Design review: a 70-residue minibinder against a phosphoglycerate mutase

The target is a phosphoglycerate mutase from Betaproteobacteria, possibly one domain of the full protein. Enzymes of this name are best known for interconverting 3- and 2-phosphoglycerate in glycolysis. The binder is a minibinder of 70 residues.

Target sequence: MQIFLIRHPRPLIAAGVCYGRLDVAGEDPRGAAERLRPLLPAGIPVVSSPLQRAQRLAEALHPAPQIDARLAEIDFGEWEGRPWTEIDRSLLDAWAADLLDFTPPGGESVASLQARAVECAAALRGDAVALITHGGVMRALLGHWLQLPVDEWSALKFEFASVTLIELTAGRATLRYANR

Starting binder: QSFREELEELREIVRRYRRGEIDLEEASAAERARLRRMVRRFAAMILFGRDEDDPFHDEFVDFVRHLESL

A model of the two together, with the target as the first chain:
């Protein structure tokens, strides 16, 4: 199965502000959709995060995308909308000490995000699918498929409005290309 | 030392590394361990919170890959 991982367009939010589940608008998806469409198989099924920055791109790529909440970005809870530099240092240190299992107050852990993203991916059927989602979800999925320790996920880079192709065959994962 | 001060310190270390002013292979085990702890403190921001068009991000990724290989 070919999985086309697509990151939403640039969010319309100030640099250095924490956001995940916060439903921030993205840049106009039409230019991105026009550029991405020839990189996708014709009529490819599209599954999208419900967050508007992702869903608007999905709707520009497909007349009836499937919406799946398991593709939403991490819920940062009480951190949402706050500058990273204003978040309590002791909480950020606790997260650094336990990257997978630490839970932001009122939010979710990275392990929880990975579990729901993998569950969504395991339910996919057919020869190819496009997933319109977020940087954190894409890191967690590739970390899972490529068997990368969480400490290595920060080296995975996904440009806004880009496509990354991974092939899943017989329990093997192959990264075909990134950031197109 | 405040979080912002540590982030600024890490940014300067990465810039110096890119200019060839820091040799990670000649650093002591204690110095490398300190750098790894600094990197982990900002892992959350790198995973979810950075503007990935920021040139510092690319320099940071290269620095982390090199540090982890040692």
């Amino acid at each position: 199965m070919q999985i086309f991982l697509i990151r939403h367009p640039r969010p319309l939010i100030a640099a250095g502000v924490c956001y995940g589940r916060l439903d921030v608008a993205g840049e106009d998806p039409r230019g991105a959709a026009e550029r991405l469409r020839p990189l996708l198989p014709a009529g490819i099924p599209v599954v999208s995060s419900p967050l508007q920055r992702a869903q608007r791109l999905a709707e520009a790529l497909h007349p009836a995308p499937q919406i799946d909440a398991r593709l939403a970005e991490i819920d940062f809870g009480e951190w949402e909308g706050r500058p990273w530099t204003e978040i309590d240092r002791s909480l950020l240190d606790a997260w650094a000490a336990d990257l997978l299992d630490f839970t932001p107050p009122g939010g979710e852990s990275v392990a929880s995000l990975q579990a729901r993203a993998v569950e969504c991916a395991a339910a996919l059927r057919g020869d190819a699918v496009a997933l319109i989602t977020h940087g954190g979800v894409m890191r967690a999925l590739l970390g899972h498929w490529l068997q990368l320790p969480v400490d290595e996920w920060s080296a995975l880079k996904f440009e806004f409005a880009s496509v990354t192709l991974i092939e899943l065959t017989a329990g093997r994962a192959t990264l075909r290309y990134a950031n197109r | 030392q405040s979080f912002r001060e540590e982030l600024e310190e890490l940014r300067e270390i990465v810039r110096r590394y890119r200019r060839g002013e820091i040799d990670l292979e000649e650093a002591s085990a204690a110095e490398r361990a300190r750098l790894r702890r600094m990197v982990r403190r900002f892992a959350a921001m790198i995973l979810f919170g950075r503007d990935e068009d920021d040139p510092f991000h690319d320099e940071f990724v290269d620095f982390v890959r090199h540090l982890e290989s040692l």

The site considered here is formed mostly by target helices, with W84, T85, R89, L92, D93, W95, A96 and A97 on one stretch and V110, L113, G135, G136, R139, V150, D151, W153, S154 and A155 on others. Strand residue R7 and loop residues including R10, E73, I74, F76, L99, K157, E159 and F160 complete it. It therefore mixes greasy and aromatic surface with charges of both signs. The starting binder had no confidently predicted placement on this site, so its contacts could not be read. Everything below, structures and outcomes alike, is a model's prediction, and no experiment has tested it.

The first trial made two swaps in the binder's second helix, I46->V and F48->L. Placed in the template, the pair shifted predicted binding unfavorably, and the starting binder stayed as the template. Both swaps kept the side chains greasy but made them smaller, and F48->L also removed an aromatic ring. With no reliable placement before or after, the contacts cannot say which swap mattered.

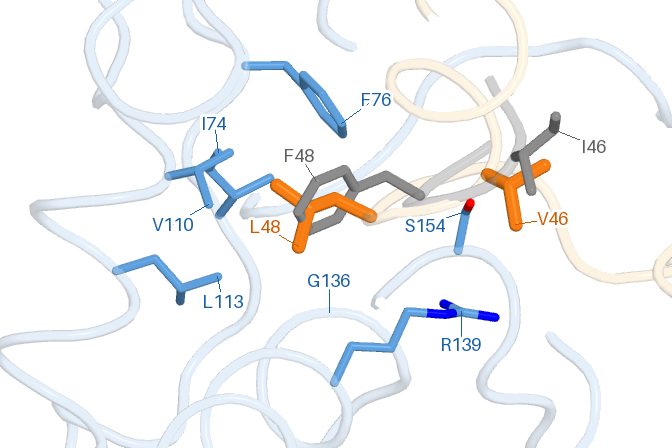
Close-up of the binder swaps F48->L and I46->V, with the old side chains in gray, the new ones in orange and target residues including I74, F76, V110 and L113 in blue. In every panel, a dashed line is a polar contact in that particular model; a bond that most other predictions lack is treated as absent in the text.

The second trial combined F3->Y in helix 1, R41->Q and A44->S in helix 2, and E52->Q in the loop that follows. For this binder, the set was predicted to hinder binding, and the template was unchanged. Two of the swaps removed a charge and the other two added a hydroxyl group. Again neither version was placed with confidence, so the drop has no explanation in the contacts.

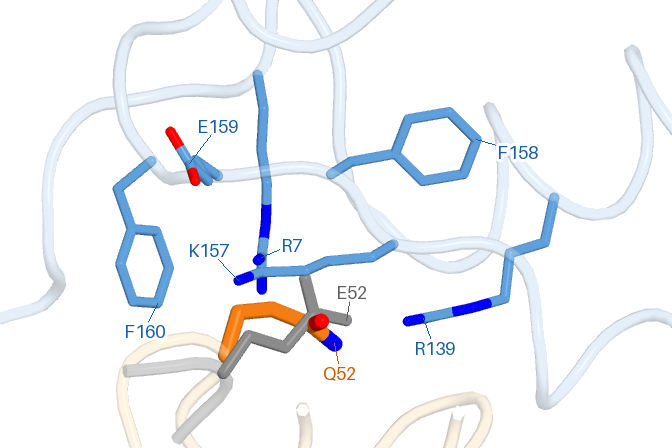
Close-up of the binder swap E52->Q, with target residues R7, R139, K157, F158, E159 and F160.

The third trial brought in Q1->Y at the start of the chain, A44->W and L47->N in helix 2, and H57->Q in helix 3. Introducing them kept the binder's predicted affinity for the target about the same, and the template was not replaced. A44->W was a large change in size and L47->N a clear change in polarity, but without a trusted placement their separate effects stayed hidden.

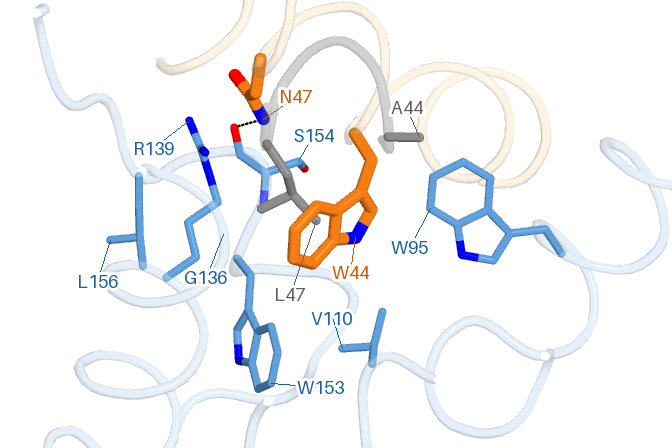
Close-up of the binder swaps L47->N and A44->W, with the old binder laid onto the new pose and target residues including W95, R139, W153 and S154.

The fourth trial changed two helix 2 positions, A43->K and I46->L. What the pair did to predicted binding was strengthen it, by a large margin, and the new design became the template. The binder now had a readable placement. K43 formed a salt bridge with target D151, rested against it and hydrogen-bonded to its backbone, while L46 only grazed target R139 and S154. A positive side chain beside an acid is a likely contributor, though the two swaps were never separated.

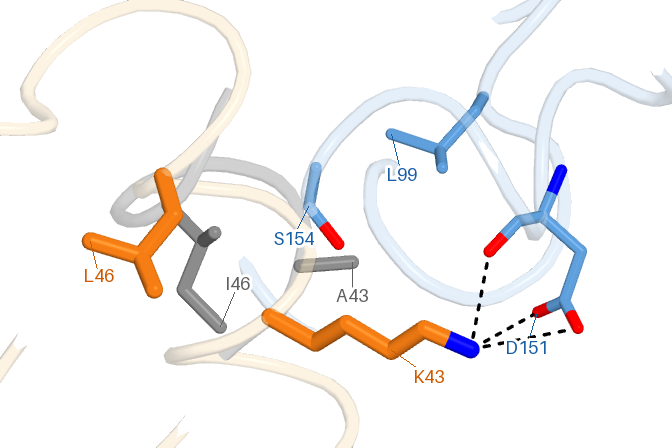
Close-up of the binder swaps A43->K and I46->L, with target residues L99, D151 and S154.

The fifth trial placed Q1->R at the start of the chain and R37->F in helix 2. The model suggested that the pair left affinity for the target lower than before, so the template stood. Residue 1 kept its backbone hydrogen bond to target R89, and residue 37 made no steady contact in either version. Elsewhere, the binder's R50 lost its backbone bond to target R7, and E52 lost its contacts with F160. A new positive charge near R89 may have been unwelcome, but that is only an inference.

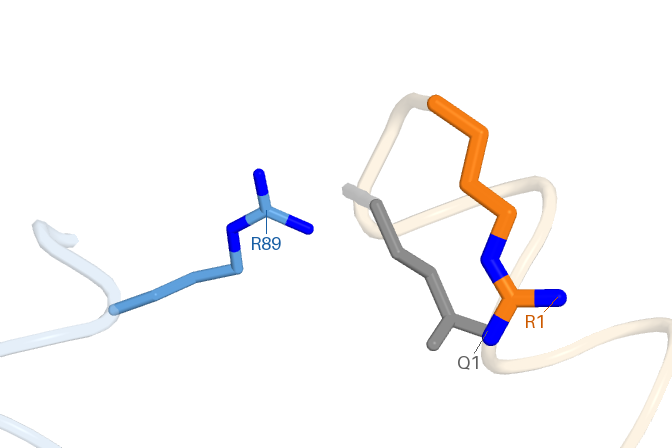
Close-up of the binder swap Q1->R, with target residue R89.

The sixth trial made R50->I and D51->V in the loop, and D58->W and E68->Y in helix 3. Placed in the template, these swaps shifted predicted binding strongly in the unfavorable direction and were dropped. R50 had hydrogen-bonded to the backbones of target S154 and A155, bonded to R7 through its own backbone and lain along K157; I50 touched only W84. W58 still covered K157 but lost the salt bridge D58 had made. The likeliest reason is that uncharged side chains replaced ones using their charge, with no way to apportion the loss.

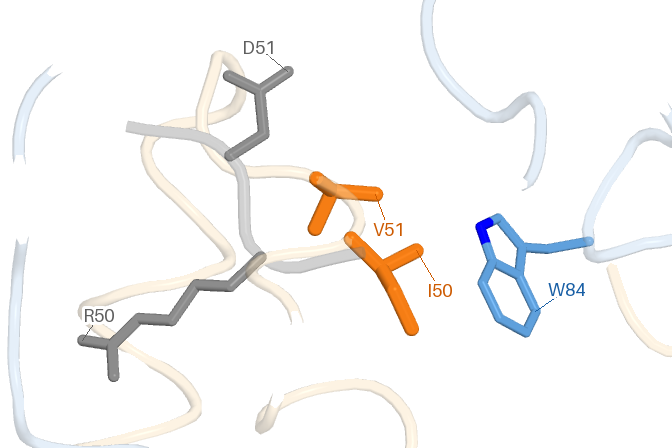
Close-up of the binder swaps R50->I and D51->V, with the old binder laid onto the new pose and target residue W84.

The seventh trial joined L7->K in helix 1, K43->Y and M45->I in helix 2, and R65->K in helix 3. For this binder, the combination was predicted to hinder binding severely, and the template remained. Y43 touched more of the target than K43 had, reaching L99, D151 and S154 and several backbone positions, but it gave up the salt bridge to D151. I45 still sat against W84 as M45 had, and the slight contacts of L7 and R65 vanished. Tyrosine's lack of positive charge beside D151 may have outweighed its extra contact.

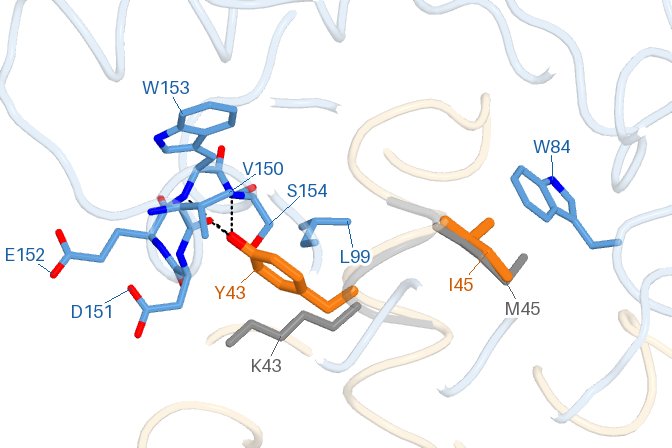
Close-up of the binder swaps K43->Y and M45->I, with target residues including W84, L99, D151 and S154.

The eighth trial reversed two charges, E6->K in helix 1 and E52->K in the loop. Introducing them lowered the binder's predicted affinity for the target by a wide margin, so neither was kept. E6 had paired with target R89, and K6 merely brushed it. E52 had paired with R10 and bonded to the backbone of F160 despite lying near the acid E159; K52 held nothing steadily. Lysine near these arginines would be expected to repel rather than attract.

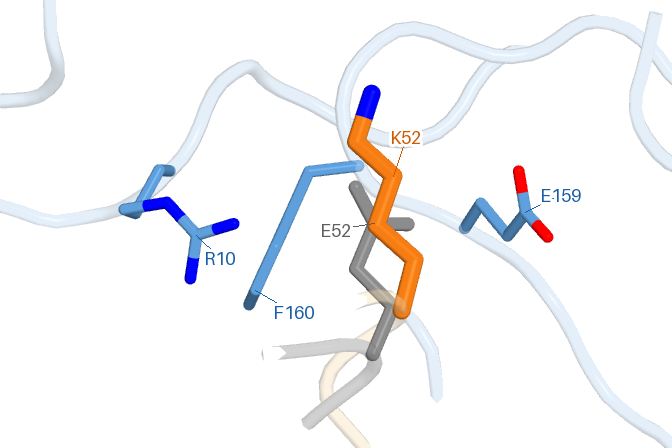
Close-up of the binder swap E52->K, with target residues R10, E159 and F160.

The ninth trial made L47->F in helix 2, R50->S and D51->E in the loop, and E68->L in helix 3. What the four did to predicted binding was weaken it greatly, and the template held. L47 had nestled among target L99, W153 and S154 and bonded to R139 through its backbone, whereas F47 reached only S154. S50 lost every contact of R50, probably because serine is short and uncharged. E51 was no better engaged than D51, and L68 removed an acid lying near D151 without gaining a steady contact.

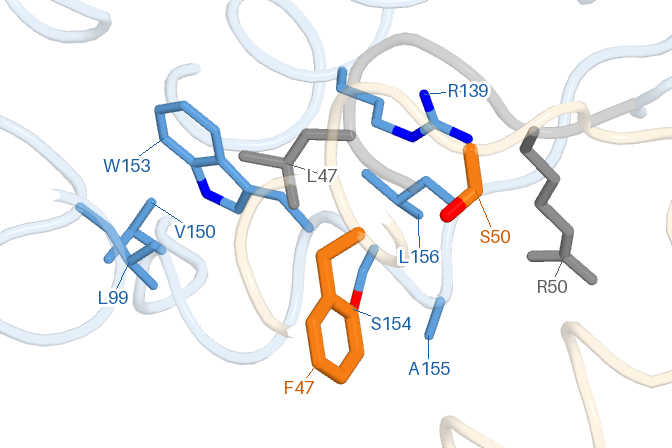
Close-up of the binder swaps L47->F and R50->S, with target residues including L99, R139, W153 and S154.

The tenth trial paired F3->Q in helix 1 with F48->Y in helix 2. The model suggested that they left affinity for the target far lower than before, and both were set aside. Q3 exchanged greasy contact with W84 and L92 for hydrogen bonds to the backbones of T85 and I87. Y48 stayed among E73, I74, F76, W95, V110 and G136 but lost L113. Both swaps added polarity to largely greasy surroundings, which may have cost more than the new bonds returned.

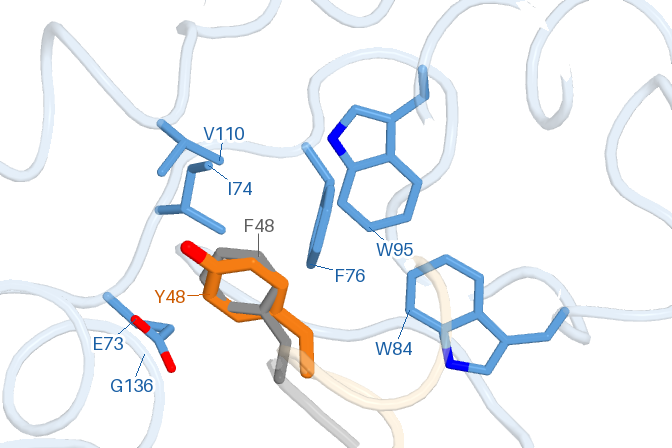
Close-up of the binder swap F48->Y, with target residues including I74, F76, W84, W95 and V110.

The eleventh trial put L46->N in helix 2 together with R50->Q in the loop. Placed in the template, the pair shifted predicted binding markedly in the unfavorable direction, and the template was retained. N46 grazed R139 and S154 just as L46 had. Q50 lost the bonds to R7, S154 and A155 and made only slight contact with G16 and W84. Glutamine is polar but has no charge and is shorter than arginine, a plausible reason for the loss.

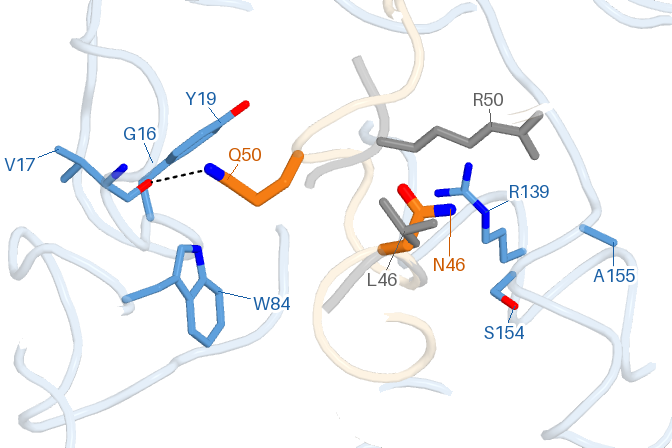
Close-up of the binder swaps R50->Q and L46->N, with target residues including W84, R139, S154 and A155.

The twelfth trial changed F3->L and E6->D in helix 1, I22->L in a loop, and M45->F in helix 2. For this binder, the set was predicted to hinder binding badly, and the template was kept. L3 still lay against W84 and L92 but lost T85, D6 preserved the salt bridge with R89, residue 22 stayed clear of the target, and F45 remained on W84. The binder's K43 lost its salt bridge with D151, though K43 itself was unaltered. These modest local changes do not account for so large a drop.

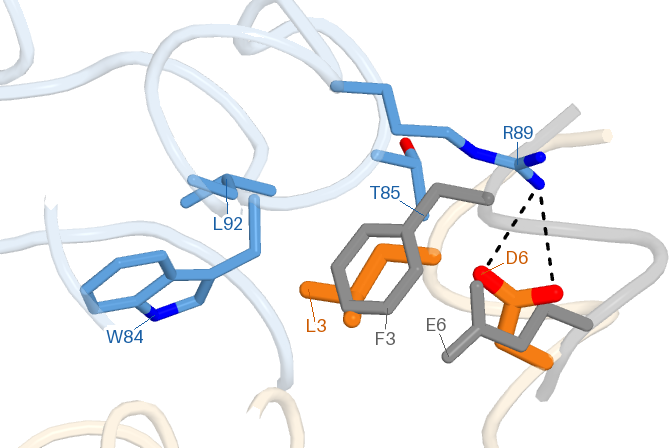
Close-up of the binder swaps F3->L and E6->D, with target residues W84, T85, R89 and L92.

The thirteenth trial made A44->V in helix 2 and D58->G in helix 3. Introducing them lowered the binder's predicted affinity for the target substantially, and the template did not change. V44 kept A44's contacts with W95 and A96 and added L99. G58 lost both the contact and the salt bridge that D58 had made with K157. Glycine has no side chain to replace that charge, a likely part of the cost, though V44 may also have contributed.

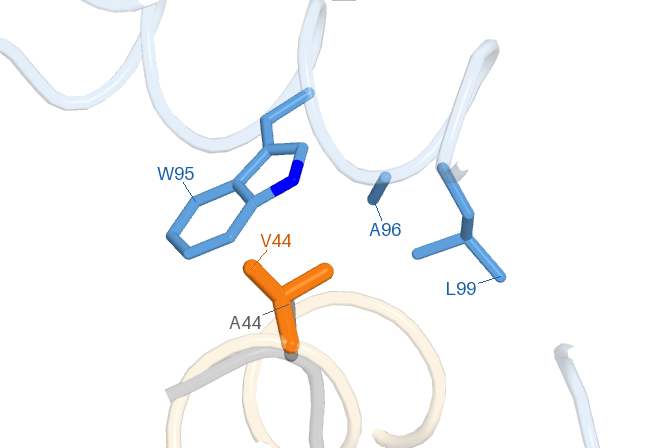
Close-up of the binder swap A44->V, with target residues W95, A96 and L99.

The fourteenth trial combined K43->Q in helix 2 with R50->P in the loop. What they did to predicted binding was weaken it heavily, so the template carried on. Q43 moved its contact to S154 and lost the salt bridge and backbone bond at D151. P50 made no steady contact where R50 had reached R7, S154, A155 and K157. Two positive charges were lost from places where they had been useful, the most probable common thread.

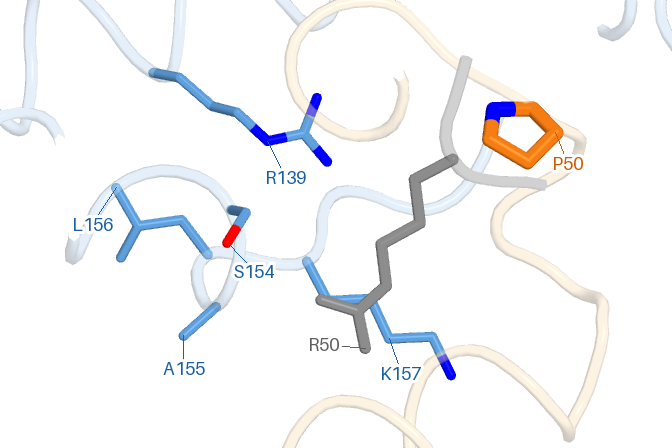
Close-up of the binder swap R50->P, with target residues R139, S154, A155, L156 and K157.

The fifteenth trial tried L47->F in helix 2 with E68->R in helix 3. The model suggested that the pair left affinity for the target lower than before, and the template stayed in place. F47 kept the backbone bond to R139 and the contact with W153 but traded L99 and S154 for V110 and V150. R68 replaced an acid near D151 with a base, yet touched D151 only lightly. The bulkier ring at 47 may have disturbed neighbors, since K43 and R50 each lost a bond.

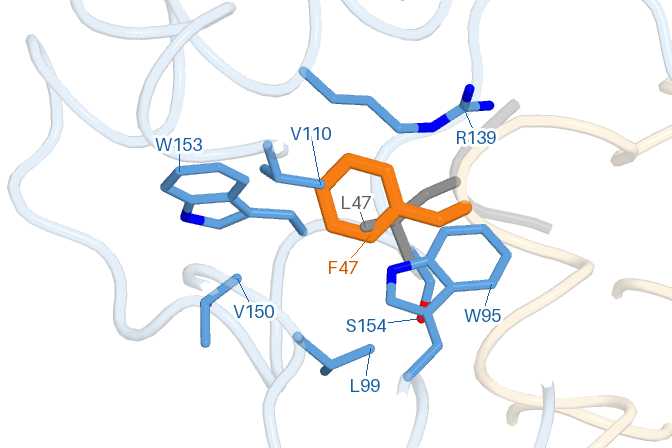
Close-up of the binder swap L47->F, with target residues including L99, V110, R139, V150 and W153.

The sixteenth trial joined Q1->M at the start of the chain, L46->Y in helix 2, E52->M in the loop and E68->R in helix 3. Placed in the template, the four shifted predicted binding very unfavorably and were not adopted. M1 lost the backbone bond to R89, and Y46 lost even the light contacts of L46. M52 rested on R139 but gave up the salt bridge with R10 and the bond to F160's backbone. Methionine's lack of charge probably mattered at 52.

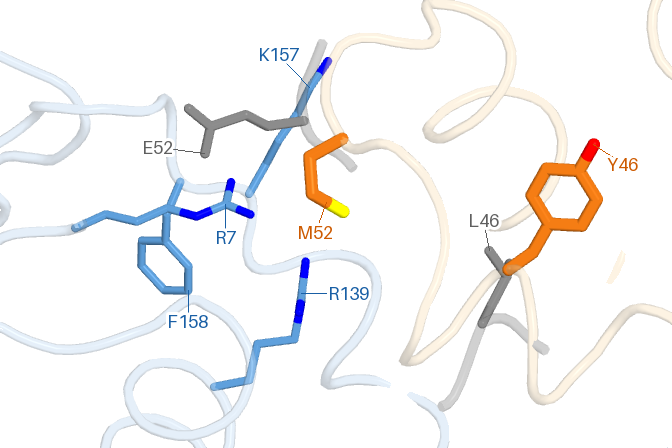
Close-up of the binder swaps E52->M and L46->Y, with the old binder laid onto the new pose and target residues R7, R139, K157 and F158.

The seventeenth trial made F3->L in helix 1, R41->L and M45->L in helix 2, and S69->A near the end of helix 3. For this binder, the set was predicted to help binding, and the result became the template. R41 had paired with D93 but sat near the like-charged R89; L41 instead lay against L92, W95 and A96. L45 kept W84 and added W95, L3 kept only T85, and residue 69 touched nothing. More greasy contact around W95 is a reasonable explanation, although the swaps were not tested apart.

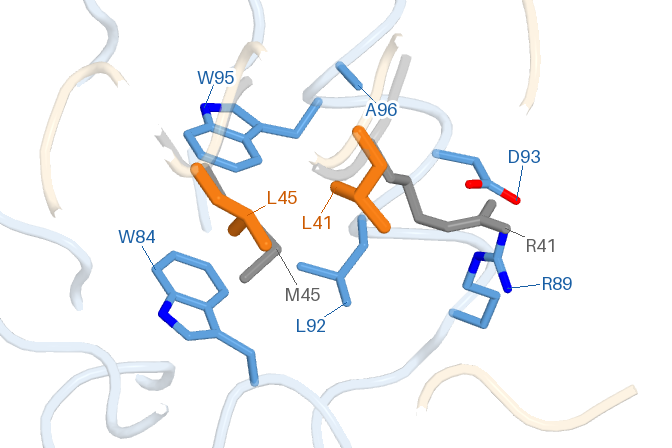
Close-up of the binder swaps R41->L and M45->L, with target residues including W84, R89, D93, W95 and A96.

That design was the overall best, predicted to be far better than the starting binder, with a confidently modelled interface.

Best binder: QSLREELEELREIVRRYRRGEIDLEEASAAERARLRRMVRLFKALLLFGRDEDDPFHDEFVDFVRHLEAL

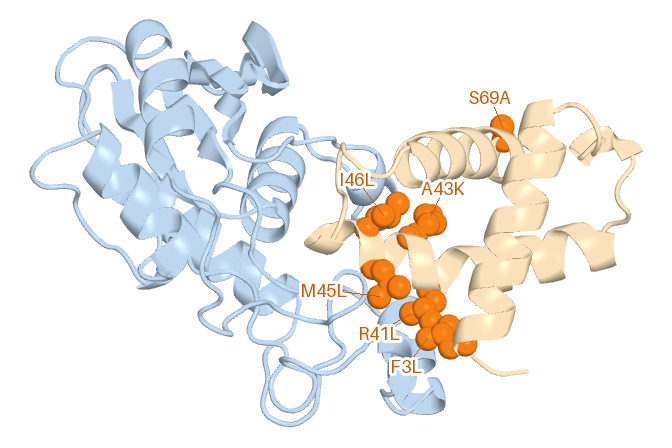
The whole final complex, with the target in pale blue, the binder in pale orange and the side chains that differ from the start as orange spheres.

The predictions favor a binder whose second helix carries a greasy face. Positions 41, 44, 45, 47 and 48 meet the target's W84, L92, W95, A96, L99 and the pocket around I74, F76 and V110. Leucine is favored at 41 and 45, and alanine at 44, where serine, tryptophan and valine brought no gain. Leucine at 47 outranked both sets containing phenylalanine. Phenylalanine suits 48, since leucine and tyrosine both came with losses. Position 3 is less settled, because leucine appeared in one poor set and in the best one.

Charge matters around that face. Lysine at 43 suits target D151, and tyrosine or glutamine there came with large losses. Arginine at 50 looks the most demanding, as isoleucine, serine, glutamine and proline each lost its bonds and each came in a far weaker set. Acids belong at 6, opposite R89, at 52, opposite R10, and at 58, opposite K157. Acid 68 lies near D151, but none of its replacements came with a gain. What to avoid is reversing or neutralizing these charges, or adding polarity or bulk to the greasy face. Because nearly every trial combined swaps, these are leanings, and single swaps would be the way to sharpen them.